Biochemist: The target is the iron transporter FeoA from Paraclostridium: MSVNKLSIGSSGIVDYIFGENDFTRRLLALGCIEGTKITVKKIAPLGDPIIVNFRGFDIALRKKEAEYIKIK

The starting design is an antibody Fv: VH: QITLKESGPTLVKPTQTLTLTCSFSGFSLSNIYYAVGWIRQPPGKALEWLALIMNLYPDRHTTSLKTRLTISKDTSKNQVVLTMTNMDPVDTATYYCARVLYDPTSDDDPDMIWGQGTTVTVSS VL: ELVLTQPPSVSAAPGQKVTISCSGSSSDFESNYVSWYQQLPGTAPKLLIYDNNVRESGIPDRFSGSKSGTSATLGITGLQTGDEADYYCGTQDDDDDSYVFGGGTELTVL

Backbone model:
């Protein structure tokens, strides 16, 4: 299951991040790794981007980018 | 206090390129929590989403019009510009811009504010 | 490609309740969030409900939203003549990386 399928207010534990590109490298640098708790905070009108929180940071993600964040 | 206004030509000939400007006040696209989208409505028909531009992410375009649409911003002027190539009479519509707010901590602020719209007729 | 289906029209008397349905044609509808928009005659649309059931700022609580499975519902209680408008649902289509509106529902208050 991927982060882009989580309900608002729901959390998941990161299993792995799929792919190797500038986006996934930035997530890793911010500490979004296996075992990190990630929470969907808000899904905006027009459906993209979504706001997630991990390690105390609120980050805006494209829904298709959140698909690469696999959760347990 | 937040306002958006669409401007551009009201009449365009088939095959020409349409350029519409959304001028706004009361917010800035330098803030990562704001985005601006474009939606159109042919006379008597449903709403159709066209595009969305954000601060730090690639723009989005509706798939059916992706090759004809370009969206850009000038943050210093508080403007977003939509360009649509190869206009056709079926593109006759009212075009709206709208601001979208993504800030999870601003529960009392409106998440979406629309401009008044501008009507574009495509005719020979 | 996701298609959102709404009834073309609904009607009810002042003071009554009406519901407007929005159904999605793909499984991605179940995992996405629905918004509802009101368009009064001759005006721009405005957001009523987002995230399935959250009212926009300034929207009275007689407007409500819900979503279950492949269907979302806008409910309006205590109908007023000023509620006569077109109502649209909208959601993300993940496969096309696009946002989609329903065909719209014309509400008449008799």
């Amino acid at each position: 299951m991927s982060v882009n399928k989580l309900s608002i207010g729901s959390s998941g534990i990161v299993d792995y991040i799929f792919g190797e590109n500038d986006f996934t490298r930035r997530l890793l640098a911010l500490g979004c790794i296996e075992g990190t708790k990630i929470t969907v905070k808000k899904i905006a009108p027009l459906g993209d981007p979504i706001i997630v929180n991990f390690r105390g940071f609120d980050i805006a993600l494209r829904k298709k980018e959140a698909e690469y964040i696999k959760i347990k | 206090q937040i306002t958006l206004k669409e401007s551009g030509p009201t009449l365009v000939k088939p095959t020409q390129t349409l350029t519409l400007t959304c001028s706004f006040s009361g917010f800035s696209l330098s803030n990562i929590y704001y985005a601006v989208g474009w939606i159109r409505q042919p006379p008597g028909k449903a709403l159709e989403w066209l595009a969305l531009i954000m601060n730090l992410y690639p723009d989005r375009h509706t798939t059916s019009l992706k090759t004809r649409l370009t969206i850009s911003k000038d943050t210093s002027k508080n403007q977003v510009v939509l360009t649509m190539t190869n206009m056709d009479p079926v593109d006759t519509a009212t075009y709206y811009c709208a601001r979208v707010l993504y800030d999870p901590t601003s529960d009392d602020d409106p998440d979406m504010i629309w401009g008044q719209g501008t009507t574009v007729t495509v005719s020979s | 490609e996701l298609v959102l289906t709404q009834p073309p029209s609904v009607s009810a008397a002042p003071g009554q309740k009406v519901t407007i349905s929005c159904s999605g044609s793909s499984s991605d509808f179940e995992s996405n969030y629905v918004s509802w928009y009101q368009q009064l005659p001759g005006t721009a649309p405005k957001l009523l409900i987002y995230d399935n059931n959250v009212r926009e700022s300034g929207i009275p609580d007689r407007f409500s939203g819900s979503k279950s499975g492949t269907s979302a519902t806008l409910g309006i209680t205590g109908l007023q003549t000023g509620d006569e408008a077109d109502y649209y649902c909208g959601t993300q289509d993940d496969d096309d990386d696009s946002y989609v509106f329903g065909g719209g529902t014309e509400l008449t208050v008799l």

How does it sit?

Structural biologist: I'll mark heavy-chain residues HC and light-chain residues LC, numbered sequentially along each chain; unmarked residues are the target's. Every structure and outcome here is a prediction, with no experiment behind it.

The antibody surrounds the target loop from A44 to P49. HC V100 and HC M112 meet P45 and L46, while HC Y102 lies across A44, P49 and the strand residue I51. LC Y33 rests against I8 and I43. Around these nonpolar contacts, antibody aspartates pair with K42, R62, K63 and K64.

Biochemist: What happens with HC M112W + LC Y99M, in the third CDR of each chain?

Structural biologist: Predicted binding is far weaker than at the start. Both original side chains touch L46, and the methionine also reaches P45. The mutant cannot be placed reliably, so crowding by tryptophan or loss of the tyrosine ring can only be guesses.

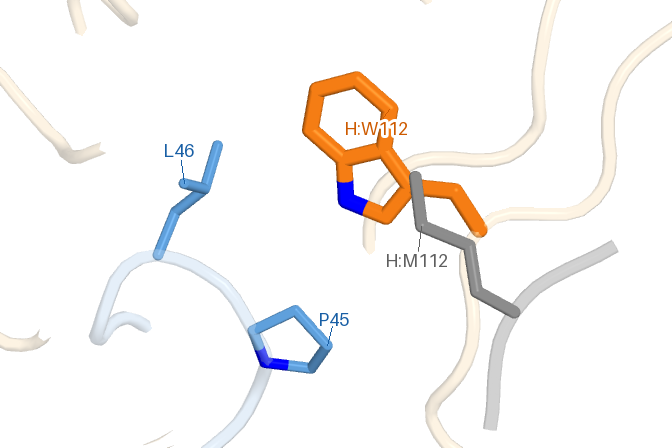
HC M112W beside P45 and L46, with the old side chain gray, the new one orange and target residues blue. The close-ups each come from a single predicted structure, whose polar contacts are dashed; the description keeps to bonds found in a majority of the models.

Biochemist: And LC Q92N, in CDR-L3?

Structural biologist: Computed binding is about the same, so the start remains the incumbent, our best so far. The shorter amide keeps glutamine's contact with G47 and adds a hydrogen bond to its backbone. Heavy-chain contacts shift too, with no net benefit.

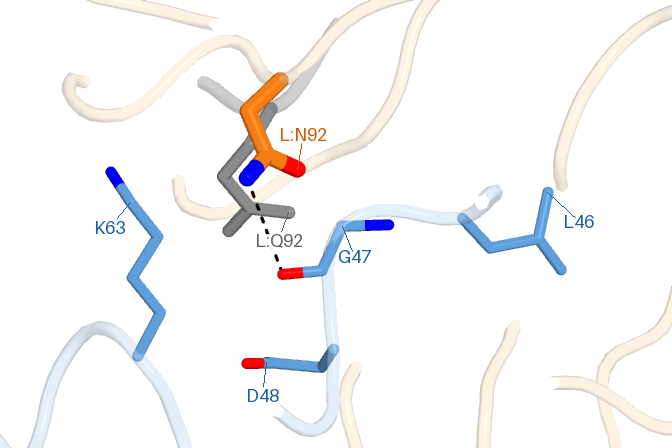
LC Q92N near L46, G47, D48 and K63.

Biochemist: How about HC L101W + HC Y102N + LC D94N?

Structural biologist: The modelled interface deteriorates. In CDR-H3, HC L101 only grazes the target, but HC Y102 covers A44, P49 and I51; in CDR-L3, LC D94 pairs with K63. Losing the ring or the charge could hurt, though there is no dependable pose to check.

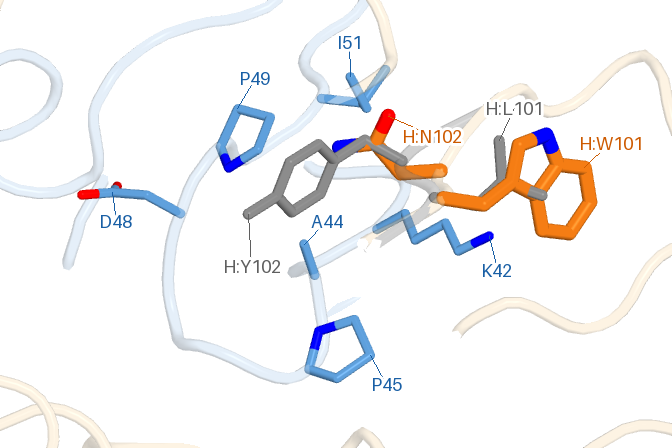
HC L101W + HC Y102N with K42, A44, P45, P49 and I51.

Biochemist: What does HC M54Y + HC Y57H do in CDR-H2?

Structural biologist: Predicted binding is stronger, and this mutant becomes the incumbent. HC Y54 keeps methionine's contact with P49, leans against D48 and hydrogen-bonds to its backbone. HC H57 still touches A60 and R62, but gives up L61, E65 and the bond to A60's backbone. A ring with a polar tip plausibly suits the D48–P49 stretch, although neither swap is isolated.

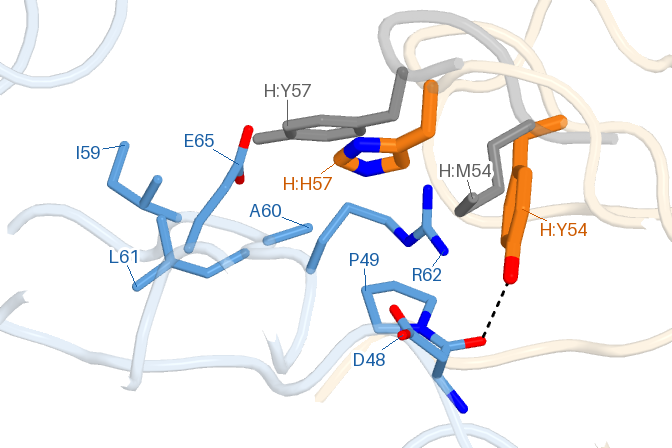
HC M54Y + HC Y57H near D48, P49, A60 and R62.

Biochemist: From there, HC H57M + HC D111W + LC D97Q?

Structural biologist: Computed binding goes down sharply. Besides replacing the histidine next to A60 and R62, this removes the charges that link HC D111 to K42 and LC D97 to R62 and K64. Stripping acids from opposite a basic surface may be costly, but the mutant's placement is too uncertain to say.

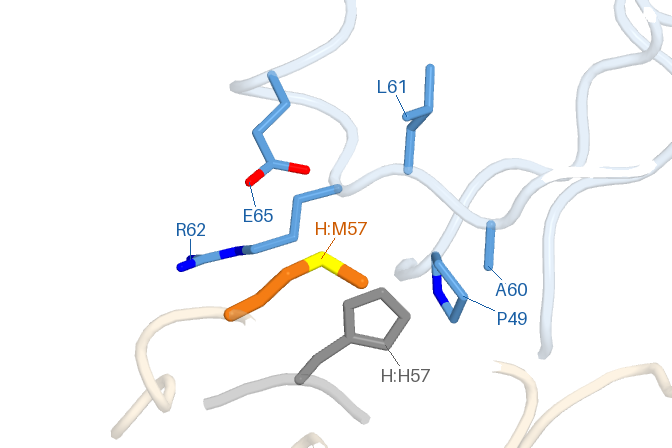
HC H57M with A60, L61, R62 and E65.

Biochemist: And HC T105D alone, in CDR-H3?

Structural biologist: The modelled interface improves, so the swap is kept. The contacts don't explain why. Threonine has no consistent partner, and aspartate sits near D58, which should repel it. Elsewhere, HC Y33 gains contact with I51, while HC Y54 loses its backbone bond to D48.

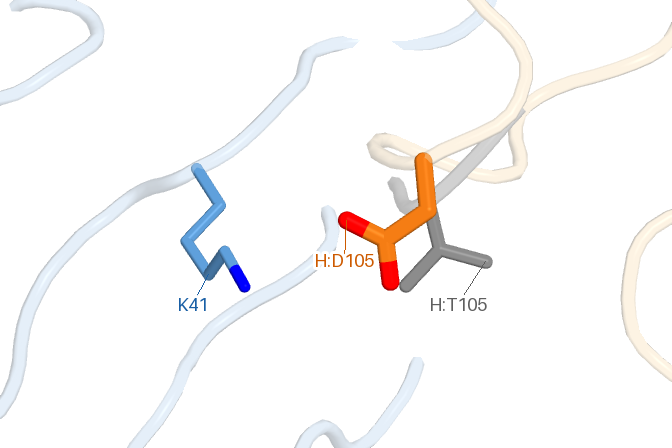
HC T105D shown with K41.

Biochemist: What about HC L101N + LC Y50V + LC Q92W?

Structural biologist: Computed binding goes up, and all three join the incumbent. Where glutamine meets just G47, LC W92 spreads over L46, G47, D48 and K63. In the framework, LC V50 settles against P45, whereas the tyrosine only brushes K42. HC 101 stays marginal, and LC S35 gains a hydrogen bond to P45's backbone. Glycine leaves room for a broad ring to approach, so tryptophan is an appealing explanation, but the credit belongs to the set.

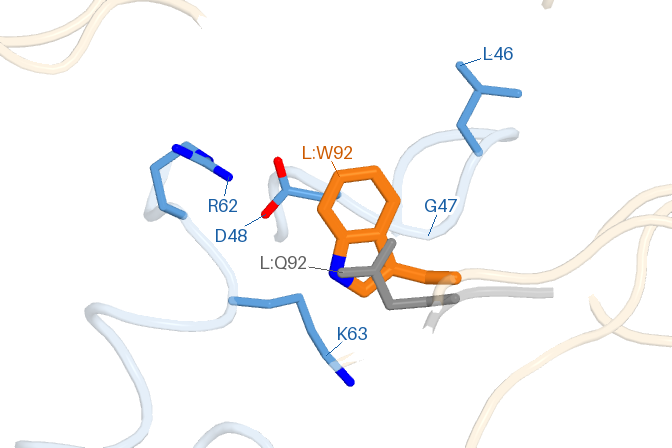
LC Q92W beside L46, G47, D48 and K63.

Biochemist: How does HC N101A + LC Y33F compare?

Structural biologist: Its predicted binding is weaker. Either residue at HC 101 hardly reaches P45. In CDR-L1, phenylalanine preserves the packing against I8 and I43 but lacks the hydroxyl that bonds to I8's backbone. That is the likelier cause, though CDR-H2 also loses contacts.

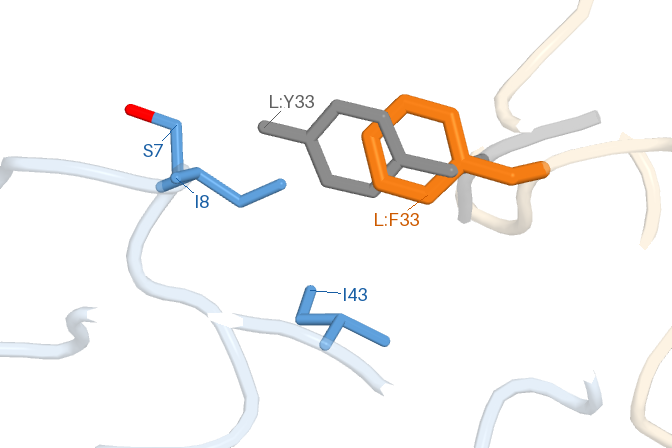
LC Y33F near S7, I8 and I43.

Biochemist: And HC D103F + LC Y33Q?

Structural biologist: The modelled interface deteriorates. HC 103, in CDR-H3, only skims K42 before and after. LC Q33 still reaches I43 but neither covers I8 nor bonds to its backbone, suggesting that a flexible amide is a poor substitute for tyrosine here.

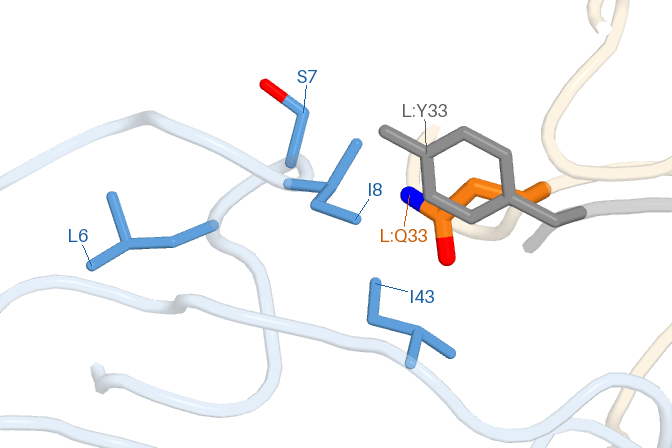
LC Y33Q with L6, S7, I8 and I43.

Biochemist: What comes of LC N32L + LC D94N + LC D97S?

Structural biologist: Computed binding goes down. Leucine cannot make LC N32's hydrogen bond to K63. The neutral CDR-L3 replacements also give up salt bridges, from LC D94 to K5 and K63 and from LC D97 to R62 and K64. This basic patch appears to want polar and acidic partners, though the losses can't be ranked here.

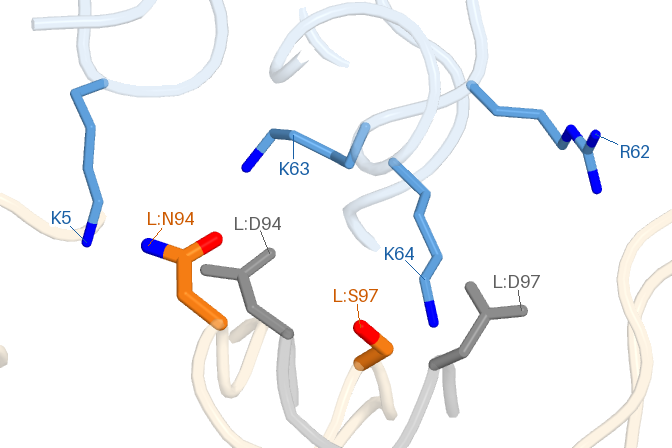
LC D94N + LC D97S with K5, R62, K63 and K64.

Biochemist: How about HC H61W + HC Y102P?

Structural biologist: Predicted binding is weaker. HC 61, in CDR-H2, stays at the fringe of R62 despite the larger ring. Proline at HC 102 retains A44 and I51 but loses P49, and its constrained backbone may also reshape CDR-H3.

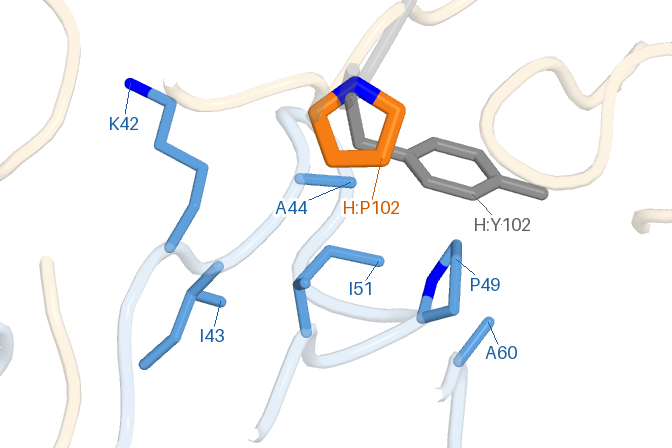
HC Y102P beside A44, P49 and I51.

Biochemist: And HC Y102L + LC Y33T + LC Y99W?

Structural biologist: Here the modelled interface deteriorates. HC L102 touches the same residues as the tyrosine, and LC W99 adds G47 to the existing L46 contact. LC T33, however, loses hold of I8 and I43, backbone bond included. Threonine may simply be too short, though the other swaps could contribute.

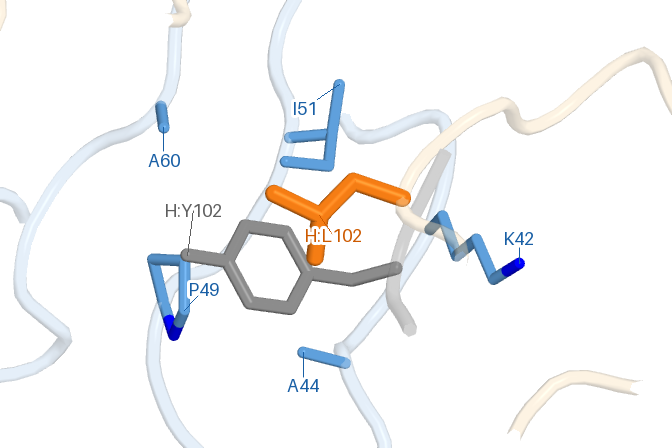
HC Y102L near A44, P49 and I51.

Biochemist: What does HC H57Y + HC Y102F + LC Y33F give?

Structural biologist: Weaker predicted binding. HC H57 now only grazes the helix residue R26, and restoring tyrosine gives glancing contacts without the old bond to A60. HC F102 keeps A44 and P49 but loses I51, while LC F33 again lacks the bond to I8. Either missing hydroxyl could matter.

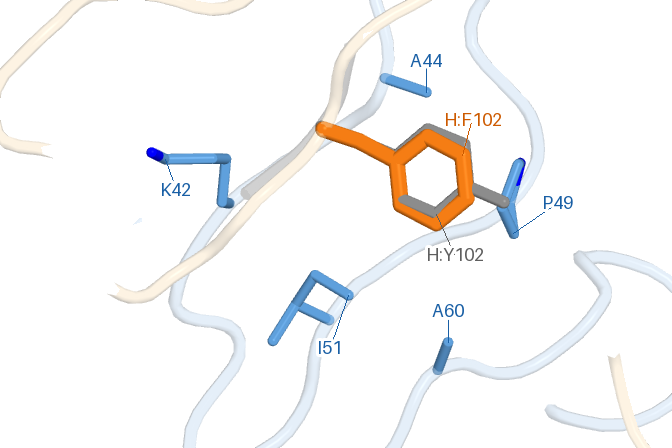
HC Y102F with K42, A44, P49 and I51.

Biochemist: And HC Y54R + HC M112I + LC S31D?

Structural biologist: Computed binding goes down a long way. HC R54 forms a salt bridge with D48 and stays on P49, but loses tyrosine's packing and hydrogen bond with R62. HC I112 keeps L46 and adds P45, and in CDR-L1, LC D31 turns a hydrogen bond to K5 into a salt bridge. Meanwhile, LC Y33 loses its bond to I8. An arginine near R62 may be unfavorable, but the contacts don't fully explain so large a drop. New charge pairs are no guarantee.

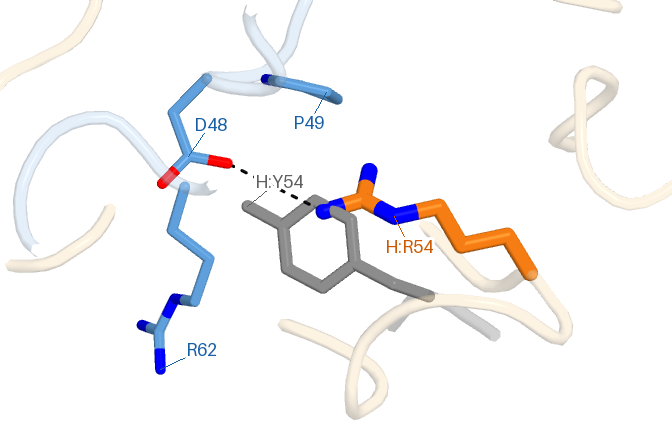
HC Y54R beside D48, P49 and R62.

Biochemist: What about HC P104E, in CDR-H3?

Structural biologist: The modelled interface deteriorates. Proline nestles against K42 and I51, and glutamate trades that for a salt bridge with K41. As the only swap, it suggests that proline's packing or rigidity is worth more than the charge pair.

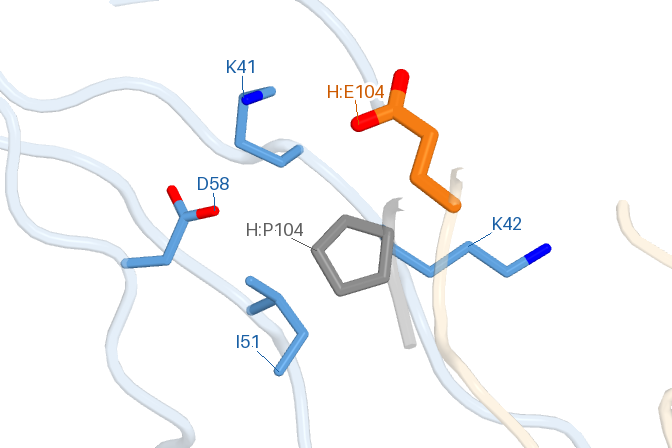
HC P104E near K41, K42, I51 and D58.

Biochemist: And LC D97E?

Structural biologist: Predicted binding is essentially unchanged, and the incumbent stays. The longer acid rests against K64, giving up the salt bridges to R62 and K64 but also escaping the like charge of D48. Those effects may offset each other, so these particular bridges look dispensable.

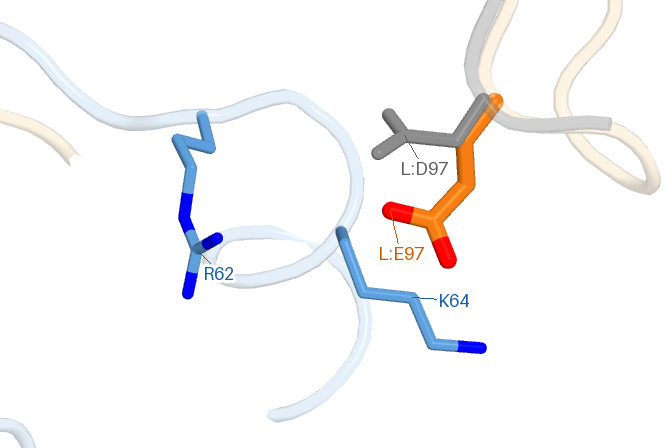
LC D97E with R62 and K64.

Biochemist: How does HC H57N + HC D59E fare, in CDR-H2?

Structural biologist: Computed binding goes down. The histidine's faint contact with R26 disappears, and neither acid at HC 59 has a steady partner, so direct contacts explain little. The effect may be indirect: HC Y54 loses its packing against D48 and its bond to R62, while HC R60 pairs with D48 but approaches the similarly charged R62.

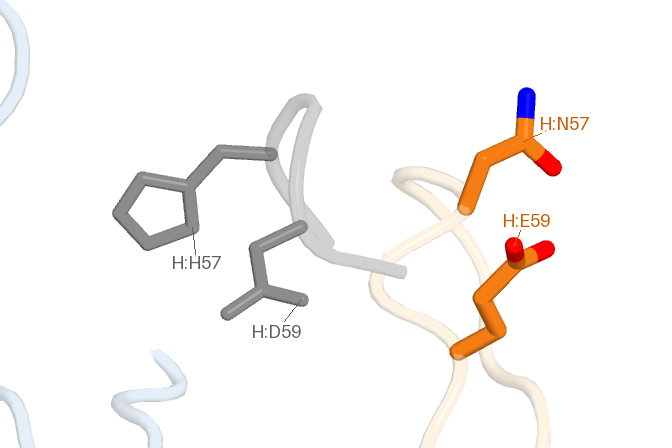
HC H57N + HC D59E, with the old binder laid onto the new pose and no target residue close enough to draw.

Biochemist: Which design comes out best overall?

Structural biologist: The one carrying HC M54Y + HC Y57H + HC L101N + HC T105D + LC Y50V + LC Q92W. Its predicted binding is far stronger than the start's, and its interface is modelled with confidence.

Its sequence is: VH: QITLKESGPTLVKPTQTLTLTCSFSGFSLSNIYYAVGWIRQPPGKALEWLALIYNLHPDRHTTSLKTRLTISKDTSKNQVVLTMTNMDPVDTATYYCARVNYDPDSDDDPDMIWGQGTTVTVSS VL: ELVLTQPPSVSAAPGQKVTISCSGSSSDFESNYVSWYQQLPGTAPKLLIVDNNVRESGIPDRFSGSKSGTSATLGITGLQTGDEADYYCGTWDDDDDSYVFGGGTELTVL

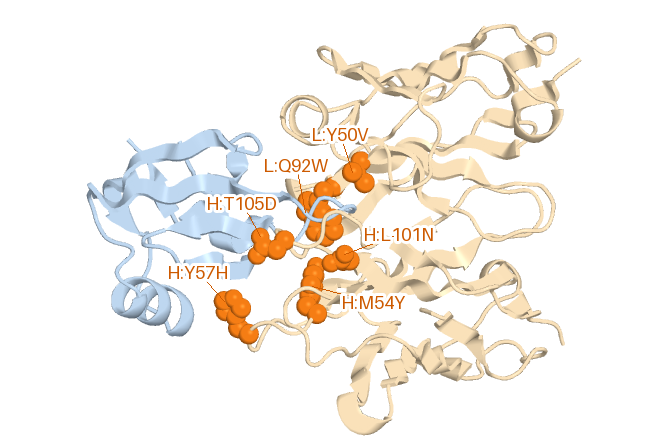
The whole final complex, with the target pale blue, the binder pale orange and side chains that differ from the start as orange spheres.

Biochemist: So what does this target want from a binder?

Structural biologist: The predictions favor nonpolar side chains around P45 and L46, supplied by HC L52, HC V100, HC M112, LC V50 and the ring of LC Y99. They favor aromatics along the rest of that loop: tryptophan at LC 92 over G47, tyrosine at HC 54 against D48, P49 and R62, and tyrosine at HC 102 across A44, P49 and I51. Proline suits HC 104, and tyrosine at LC 33 offers I8 both a ring and a hydroxyl. Most of these preferences are inferred from combined swaps.

At the rim, they favor acids facing lysines, notably HC D111 at K42 and LC D94 at K5 and K63. LC 97 accepts either acid, and aspartate is preferred to threonine at HC 105 for no evident reason. They argue against neutralizing several rim acids together, replacing the tyrosines at HC 54, HC 102 or LC 33, and sacrificing close packing to gain a salt bridge.